# Design review: a nanobody against a Vibrio breoganii CRISPR-associated protein

The target was a CRISPR-associated protein from Vibrio breoganii, possibly a single domain of it.

Target sequence: MTTYLVTRHPATVDWILQQGIQVDINLEHLACLDQIKAGDVVIGVLPITIVCQLNELGAEYIHFGLNVPREFRGKEISLEDLERFSPRLETFFVQRGS

Starting nanobody, numbered sequentially rather than by an antibody scheme: QVQLQESGGGLVQAGGSLRLSCAASGTIYSIELMGWYRQAPGKERELVAGIFSSGSIKYADSVKGRFTISRDNAKNTVYLQMNSLKPEDTAVYYCAVVIRRSSSPSPLAWYWGQGTQVTVSS

Co-folded model of the target and the binder:
Amino acid sequence: MTTYLVTRHPATVDWILQQGIQVDINLEHLACLDQIKAGDVVIGVLPITIVCQLNELGAEYIHFGLNVPREFRGKEISLEDLERFSPRLETFFVQRGS
Amino acid sequence: QVQLQESGGGLVQAGGSLRLSCAASGTIYSIELMGWYRQAPGKERELVAGIFSSGSIKYADSVKGRFTISRDNAKNTVYLQMNSLKPEDTAVYYCAVVIRRSSSPSPLAWYWGQGTQVTVSS
Repeated sequence: MTTYLVTRHPATVDWILQQGIQVDINLEHLACLDQIKAGDVVIGVLPITIVCQLNELGAEYIHFGLNVPREFRGKEISLEDLERFSPRLETFFVQRGS
Repeated sequence: QVQLQESGGGLVQAGGSLRLSCAASGTIYSIELMGWYRQAPGKERELVAGIFSSGSIKYADSVKGRFTISRDNAKNTVYLQMNSLKPEDTAVYYCAVVIRRSSSPSPLAWYWGQGTQVTVSS
């Protein structure tokens, strides 16, 4: 089992580590899914179609939620600021509709 | 390869103090996190205090104002001063060191101490 954290934000890495989650690999983005295996865990903010593909492979997706105020959008956020923006981890399972 | 030398635990009366230390040796660069986690019987392991590569320091809410973490960068040693100890602080305390091995993709190597028992009697 490998735990991936997909983020380019240092504050997100620090916050995730604070939660006691043992991250094995930090990726700035998830370019392809070839390395992902059943039983792996992927943490990030990913498009729903990619989440669906991860779940089809048997990987678990954990979404990093954050309520970013408009004035902070597109800016590097300090860990102190991030903690005020309601950070949370939620597991999602996504299936395509028929 | 990293080796961790922990010290400082033991038995103490409520209201007392202990100081934990953890010295990291071996091939050490790019430390992402140094700090302590603790685990009480029947409970999940939780972060107690950590110093991050950004310079940020974080404490569990339950220990804020009572515990102080510090680091001697020259010795790659981290210290946890635990004051005003309470029976609910009783746990095994594990030193943790996380090393970032390269820029993206960035493998993170986790090193854990063997654990140090801290027991606070009422």

All structures and binding effects described here came from computation, and none was measured.

## Step 1: E32R

Once E32R was in place, the binder was predicted to hold the target more loosely. In the starting design, E32 of CDR1 sat near the target's similarly charged D14, so a positive side chain looked complementary. The variant yielded no reliable bound structure, however, leaving no contacts to explain the loss. The starting design remained the running best.

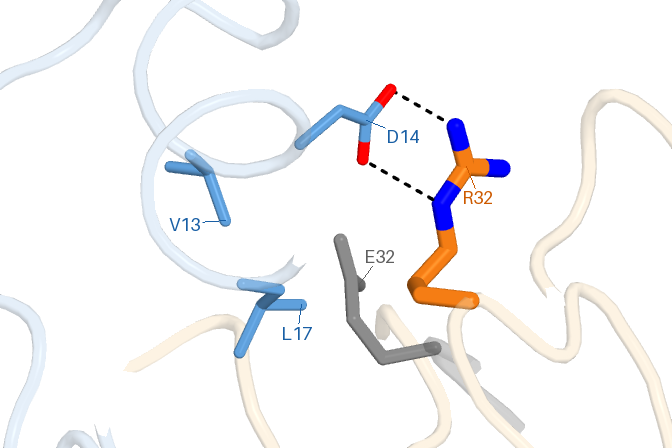
E32R is shown with the old side chain in gray, the new one in orange, and target residues V13, D14 and L17 in blue. The close-ups each come from a single predicted structure, whose polar contacts are dashed; only those that persist from model to model count as bonds in the text.

## Step 2: P105T

The P105T mutant was expected to bind far less avidly than the running best. P105 in CDR3 had rested against the target's L27, whereas the threonine variant could not be placed with confidence. Proline restricts the backbone, so its removal may have loosened a useful loop shape. The change was dropped.

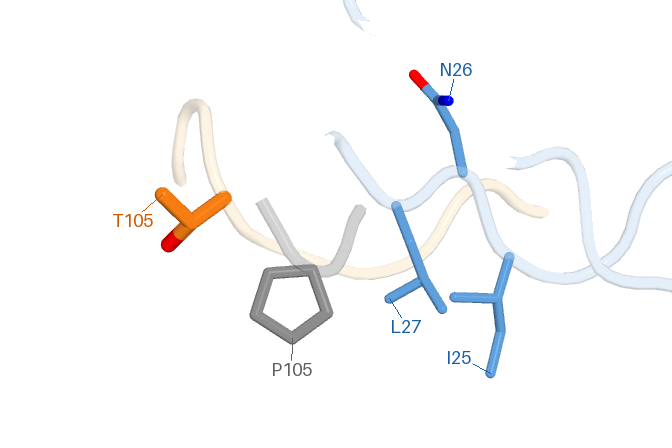
The P105T variant is laid onto the earlier design's pose beside target residues I25, N26 and L27.

## Step 3: F52W

When F52W was applied, predicted binding went down. F52 in CDR2 had lain against D14, L17 and Q18 on the target's helix, and no dependable pose emerged with tryptophan. The larger ring may have been hard to accommodate there. F52 stayed.

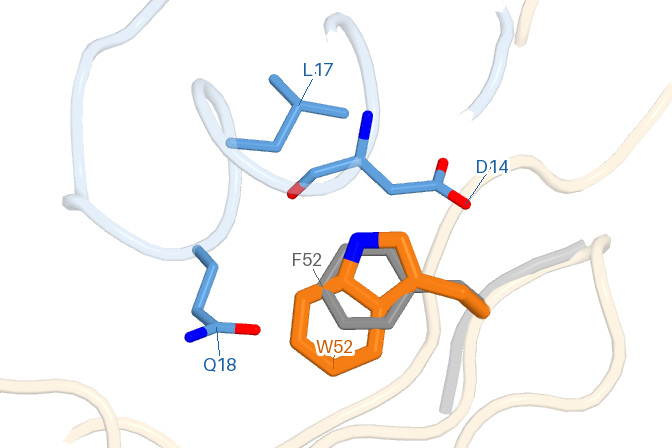
F52W is shown with target residues D14, L17 and Q18.

## Step 4: L33Y

Introducing L33Y lowered the binder's computed affinity. L33 in CDR1 had only grazed the target's L17, and tyrosine made fuller contact, so the contacts alone did not explain the decline. One possibility was a cost for bringing a polar hydroxyl toward a hydrophobic surface. The change was not kept.

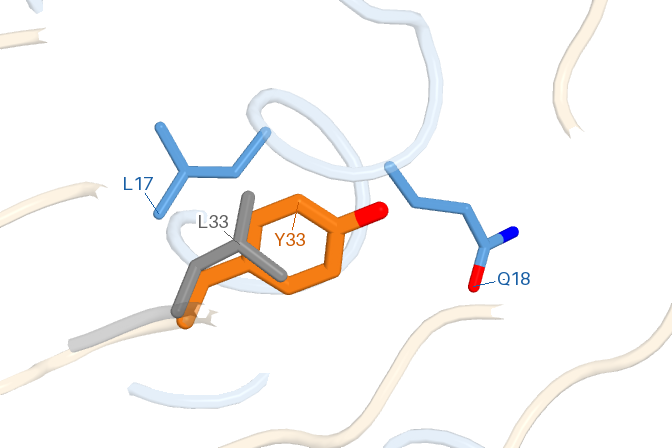
L33Y appears beside target residues L17 and Q18.

## Step 5: S106P

Set against the running best, the S106P variant was far inferior in predicted binding. S106 in CDR3 had touched the target's N26 and shared a main-chain hydrogen bond with it, while the variant had no trustworthy placement. Proline lacks an amide hydrogen and limits backbone angles, either of which could have disrupted pairing with the target's strand. The starting design stood.

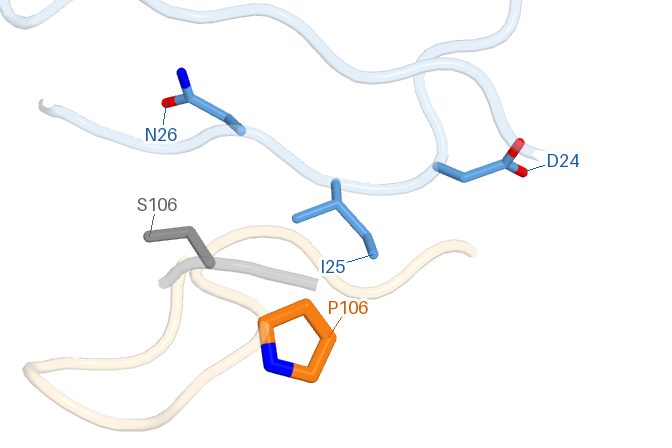
S106P is shown with target residues D24, I25 and N26.

## Step 6: L33F, R101L and W110F

L33F, R101L and W110F together gave a far better predicted binder, which became the running best. F33 in CDR1 packed against the target's L17, which leucine had scarcely reached. Position 101 in CDR3 made no consistent target contact before or after. Farther along that loop, W110 had contacted the target's L17 and Q22 and hydrogen-bonded to the V23 backbone. F110 instead nestled among the target's L17, V23, D24 and I25, pairing its main chain with D24.

The binder also shifted on the target. Its R45 gained a hydrogen bond to target Q22, its V98 met target L17, and its P107 met target I25. Binder E32 no longer lay near target D14, while binder S54 lost its bond to D14 and binder F52 lost contact with target Q18. Better hydrophobic packing around L17 plausibly favored the new pose, but this step could not apportion credit among the changes.

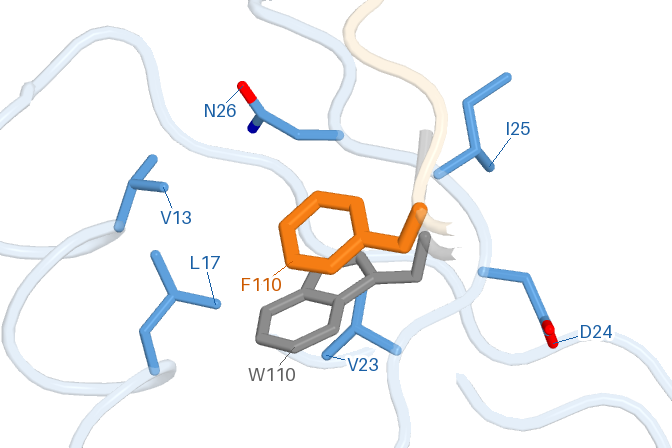
W110F is shown with the old binder laid onto the new pose, among target residues V13, L17 and V23 through N26.

## Step 7: E32R

Once E32R was added to the new running best, the binder was predicted to hold the target more tightly, and the change was carried forward. E32 had no stable partner in this pose. Arginine formed a salt bridge with the target's D14 and a hydrogen bond to its P10 backbone, although binder V98 lost contact with target L17.

The same change had been unfavorable in step 1. The shifted pose probably let the long, positive side chain reach both partners, which suggested that charge complementarity depended on the surrounding geometry.

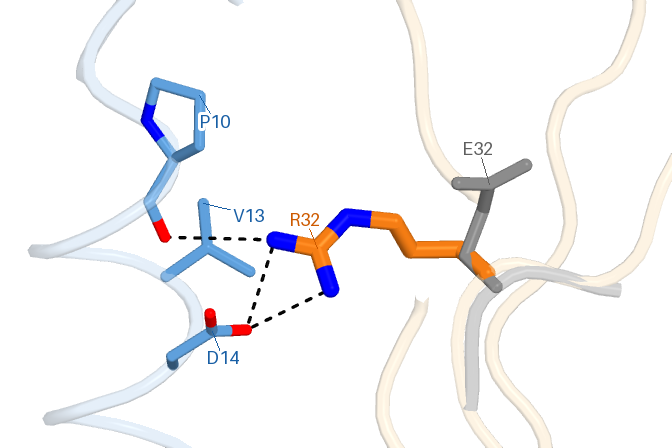
E32R appears with target residues P10, V13 and D14.

## Step 8: S106K

The S106K mutant was expected to bind about as well as the running best. In the shifted pose, S106 of CDR3 lay against the target's E28 and hydrogen-bonded to its backbone. Lysine touched the target's R8, N26 and E28 and bonded to N26 instead. The broader contact may have been offset by the lost bond and the cost of ordering a flexible chain. Serine was retained.

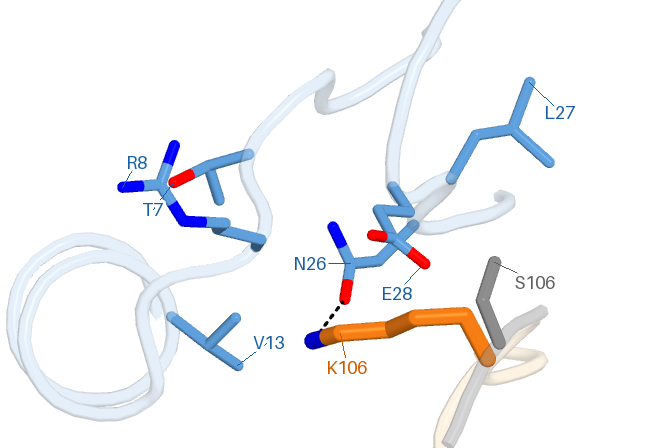
S106K is shown amid target residues including R8, N26, L27 and E28.

## Step 9: F52Y, S106V and L108H

When F52Y, S106V and L108H were applied together, predicted binding fell sharply. In CDR2, Y52 kept contact with target D14 and bonded to its backbone, but gave up the packing on target L17. In CDR3, V106 touched target R8 and E28 without serine's hydrogen bond. H108 preserved leucine's main-chain pairing with target N26, bonded further to that residue and reached target V13.

Elsewhere, binder R32 and V98 gained packing on target P10 and L17, while binder K58, P107 and W112 lost theirs on target Q18, I25 and I21, respectively. The added polar bonds apparently did not repay what was lost, though no single change could be blamed. All three were discarded.

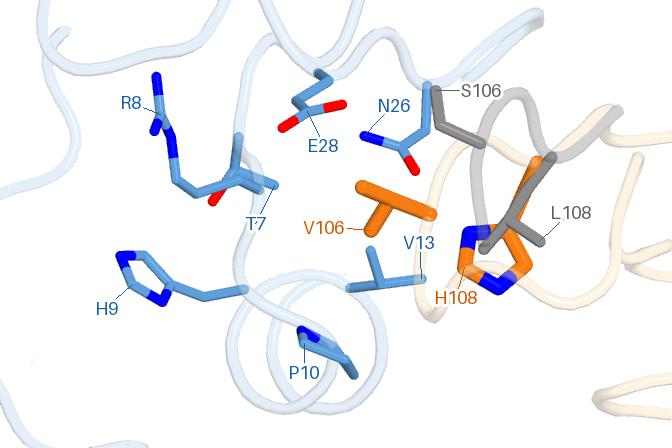
S106V and L108H are shown with the old binder laid onto the new pose, near target residues including R8, V13, N26 and E28.

## Step 10: L108Y

Introducing L108Y greatly lowered the computed affinity, and the running best was unchanged. Like leucine, tyrosine at this CDR3 position lay against the target's N26 and paired with its backbone. Binder V98 gained contact with target L17, and binder W112 lost contact with target I21. These modest differences did not account for so large a drop, although the bulky, partly polar ring may have fitted less well than leucine.

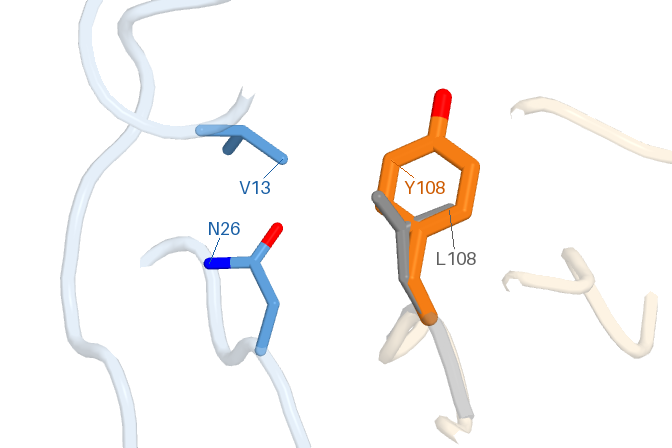
L108Y appears beside target residues V13 and N26.

## Step 11: R32G, F33L and F110Y

Compared with the running best, the variant carrying R32G, F33L and F110Y was far inferior in modelled binding. In CDR1, glycine gave up arginine's bonds to target P10 and D14, and L33 only brushed target L17. In CDR3, Y110 left target D24 and I25, contacting L17, Q22 and V23 and bonding to the V23 backbone, much as the original tryptophan had.

The pose moved, and the binder's framework Y37 lost its hold on target L17 and G20. Binder F52 and S54 recovered their starting contacts with target Q18 and D14, and binder S56 met target L79. This resembled a partial return to the starting arrangement, perhaps encouraged by a hydrogen-bond donor on the ring at 110. The individual effects could not be separated, and none of the changes was kept.

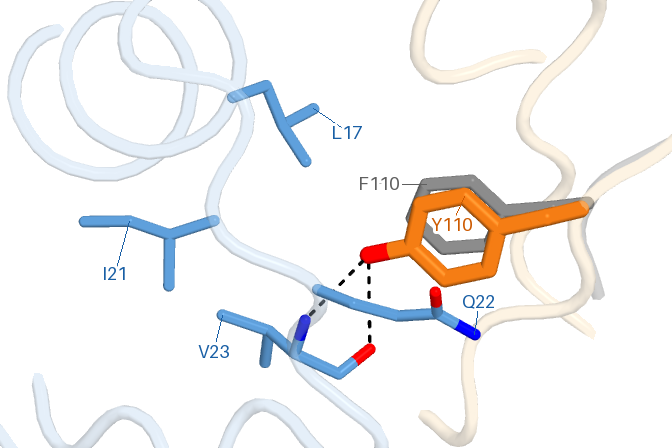
F110Y is shown with the old binder laid onto the new pose, beside target residues L17, I21, Q22 and V23.

## Step 12: F33L

F33L alone made a far worse predicted binder. With the CDR1 phenyl ring removed from the target's L17, no convincing complex emerged. This reversal isolated one change from step 6 and showed that the running best depended on F33, which stayed. Phenylalanine probably offered reach that leucine lacked, without the hydroxyl of the tyrosine tried in the earlier pose.

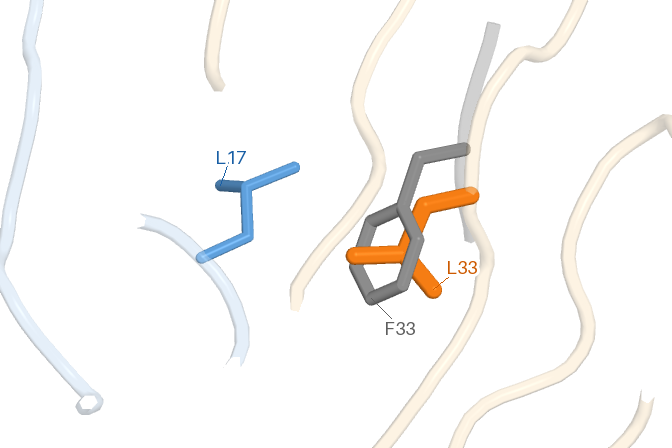
F33L is shown against target residue L17.

## Step 13: P107I

Once P107I was in place, the binder was predicted to hold the target more tightly, and this variant became the running best. P107 in CDR3 had contacted the target's I25, whereas isoleucine covered both I25 and L27. Alternate side chains on a strand point the same way, so a branched hydrophobic residue was plausibly well suited to spanning them.

Next to it, the backbone of binder S106 gained a hydrogen bond to target E28, and binder L108 reached target V13. These gains apparently outweighed the contacts that binder K58 and W112 lost with target Q18 and I21.

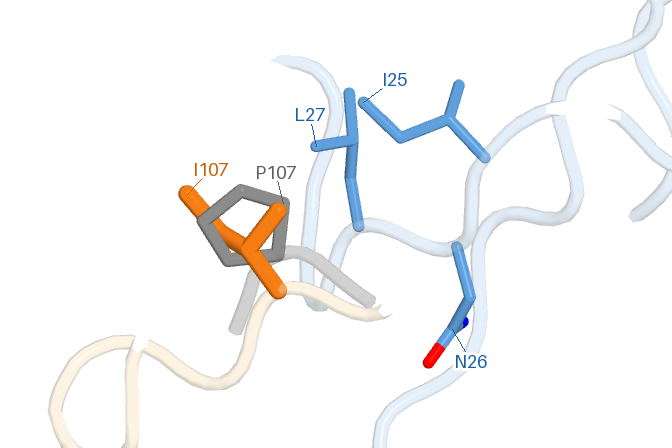
P107I appears alongside target residues I25, N26 and L27.

## Step 14: R32K, L108Y and F110L

The mutant combining R32K, L108Y and F110L was expected to bind far less avidly than the running best. K32 in CDR1 kept the salt bridge to target D14 and touched L17, but lost the bond to P10. In CDR3, Y108 left target V13 and N26 and paired with the D24 backbone instead. L110 merely skimmed target G20, abandoning the site that phenylalanine had filled.

Binder I107 also came off target I25 and L27, and binder Y37 lost its bond to target L17, although binder V98 gained contact there. The smaller residue at 110 may have let the loop slip, but L108Y had already been harmful alone, so the cause remained uncertain. The set was rejected.

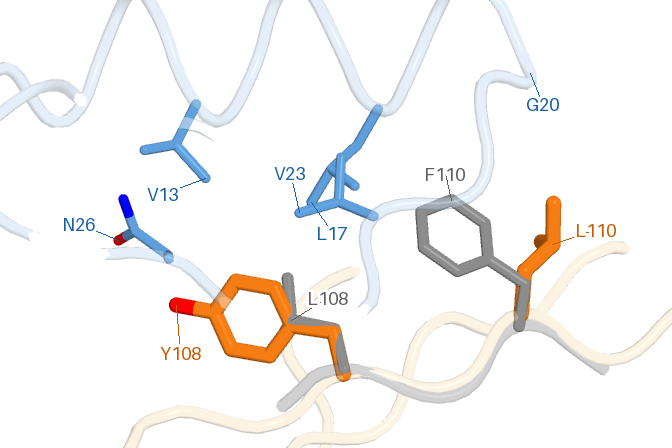
F110L and L108Y are shown with the old binder laid onto the new pose, among target residues V13, L17, G20, V23 and N26.

## Step 15: S106D

When S106D was applied, predicted binding declined. Aspartate still touched the target's E28, but the hydrogen bond from the CDR3 backbone was lost and two negative charges now sat close together. Repulsion was the likely cause, consistent with the tolerance of lysine in step 8. S106 stayed.

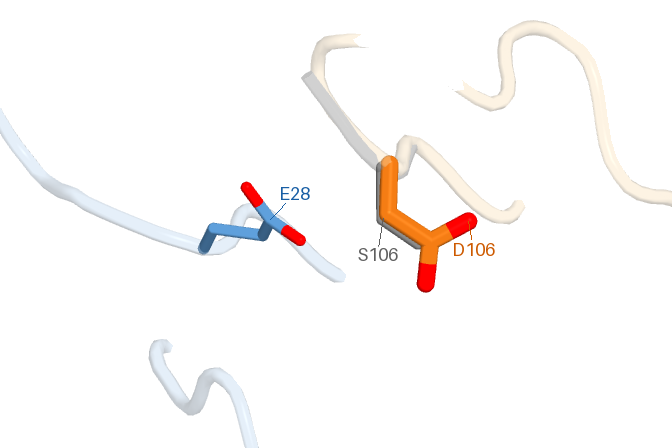
S106D is shown next to target residue E28.

## Step 16: R32Y

Introducing R32Y left the computed affinity about the same. Tyrosine exchanged arginine's salt bridge to target D14 and bond to P10 for a hydrogen bond to D14 and packing against target V13 and L17. Binder F52 and K58 also gained contacts with target Q18. This CDR1 position thus seemed not to require a positive charge if other interactions compensated. The running best kept R32.

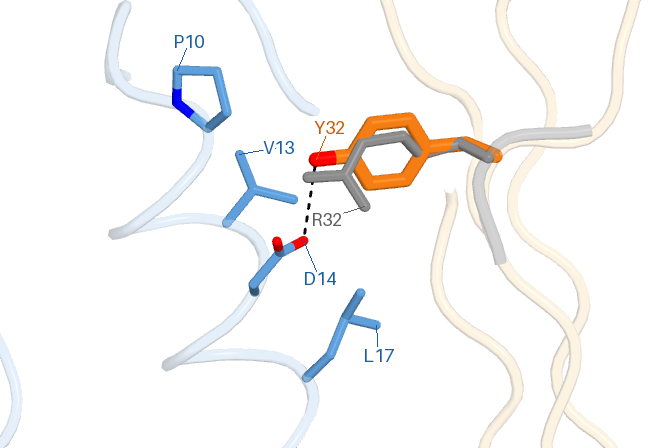
R32Y appears with target residues P10, V13, D14 and L17.

## Step 17: L108Q

Set against the running best, the L108Q variant was far inferior in predicted binding. Glutamine kept the main-chain pairing with target N26 and added a side-chain bond to it, but lost leucine's packing on target V13 and N26. Binder R32 and V98 picked up target V13 and L17, and binder S106 switched to main-chain pairing with target E28. A hydrogen bond seemed a poor substitute for nonpolar contact here, perhaps because the amide had to shed water to form it. Leucine was retained.

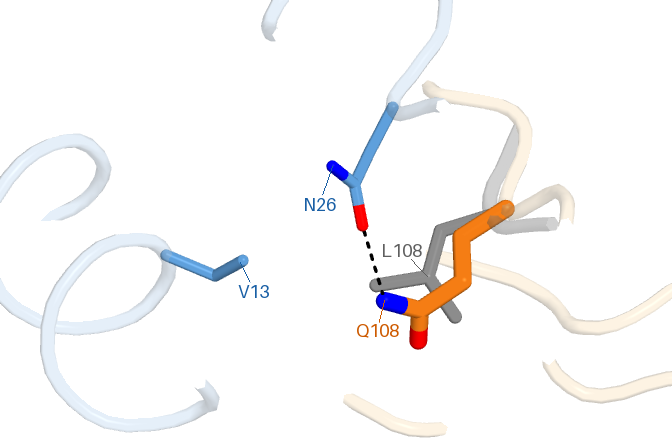
L108Q is shown with target residues V13 and N26.

## Step 18: L108Y

L108Y, now alongside I107, made a worse predicted binder and was dropped. Tyrosine maintained the contacts with target N26 but lost target V13, which binder R32 touched instead. Binder S106 also lost its backbone bond to target E28. The penalty was milder than in step 10, but both results suggested that the site suited a compact aliphatic side chain better than a phenol ring.

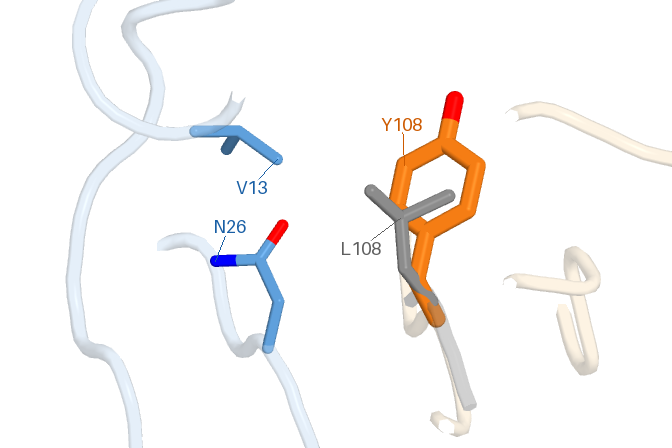
L108Y is drawn beside target residues V13 and N26.

## Step 19: F110Q

Once F110Q was in place, the binder was predicted to hold the target far more loosely. F110 in CDR3 had sat among the target's L17, V23, D24 and I25, with a main-chain bond to D24, and the glutamine variant could not be reliably positioned. Glutamine could in principle have made the same backbone bond, so the loss pointed to the hydrophobic ring as an anchor. F110 stayed.

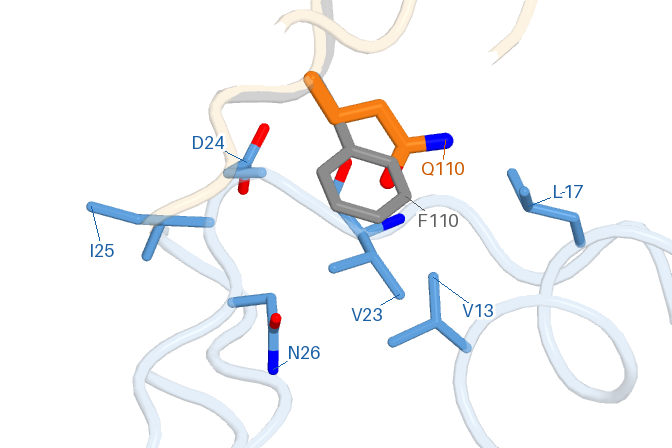
The F110Q variant is laid onto the earlier design's pose among target residues V13, L17 and V23 through N26.

## The resulting design and what the predictions favored

The best design overall came from step 13 and carried E32R, L33F, R101L, P107I and W110F. It was predicted to bind far better than the starting nanobody, with a confidently modelled interface.

Final sequence: QVQLQESGGGLVQAGGSLRLSCAASGTIYSIRFMGWYRQAPGKERELVAGIFSSGSIKYADSVKGRFTISRDNAKNTVYLQMNSLKPEDTAVYYCAVVIRLSSSPSILAFYWGQGTQVTVSS

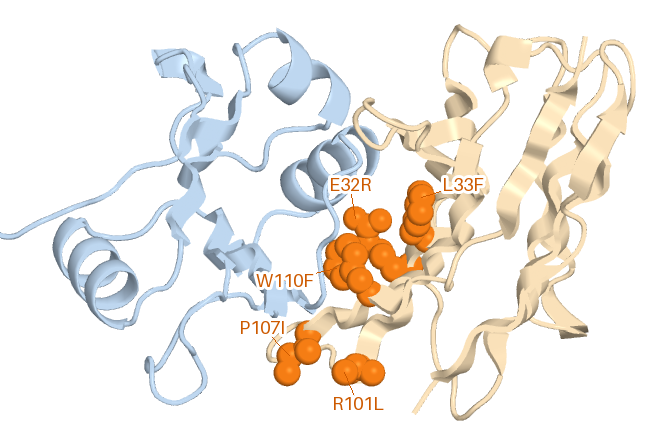
The whole final complex shows the target in pale blue and the binder in pale orange, with side chains that differ from the start as orange spheres.

The predictions favored a binder that surrounded the target's L17 with phenylalanines at 33, 52 and 110. Single replacements of F33 by leucine and F110 by glutamine were especially costly. Tyrosine at 33 and tryptophan at 52 were disfavored in the starting design, while tyrosine at 52 or 110 and leucine at 110 appeared only in unfavorable combinations. The binder's framework residues Y37, R45, L47 and W112 completed the surface along target L17 to V23, but were never varied.

Along the target's strand, the predictions favored main-chain pairing of binder 108 and 110 with target N26 and D24, supported by hydrophobic side chains. Isoleucine at 107 spanned target I25 and L27, and leucine at 108 met target V13. Near the target's acidic residues, arginine or tyrosine at binder 32 served to engage D14, and serine or lysine at binder 106 was acceptable beside E28.

The predictions argued against an acid at 106, against glutamine or tyrosine at 108 and, in the starting pose, against P105T and S106P. Across the steps, they generally preferred well-fitted nonpolar packing to extra hydrogen bonds gained at its expense.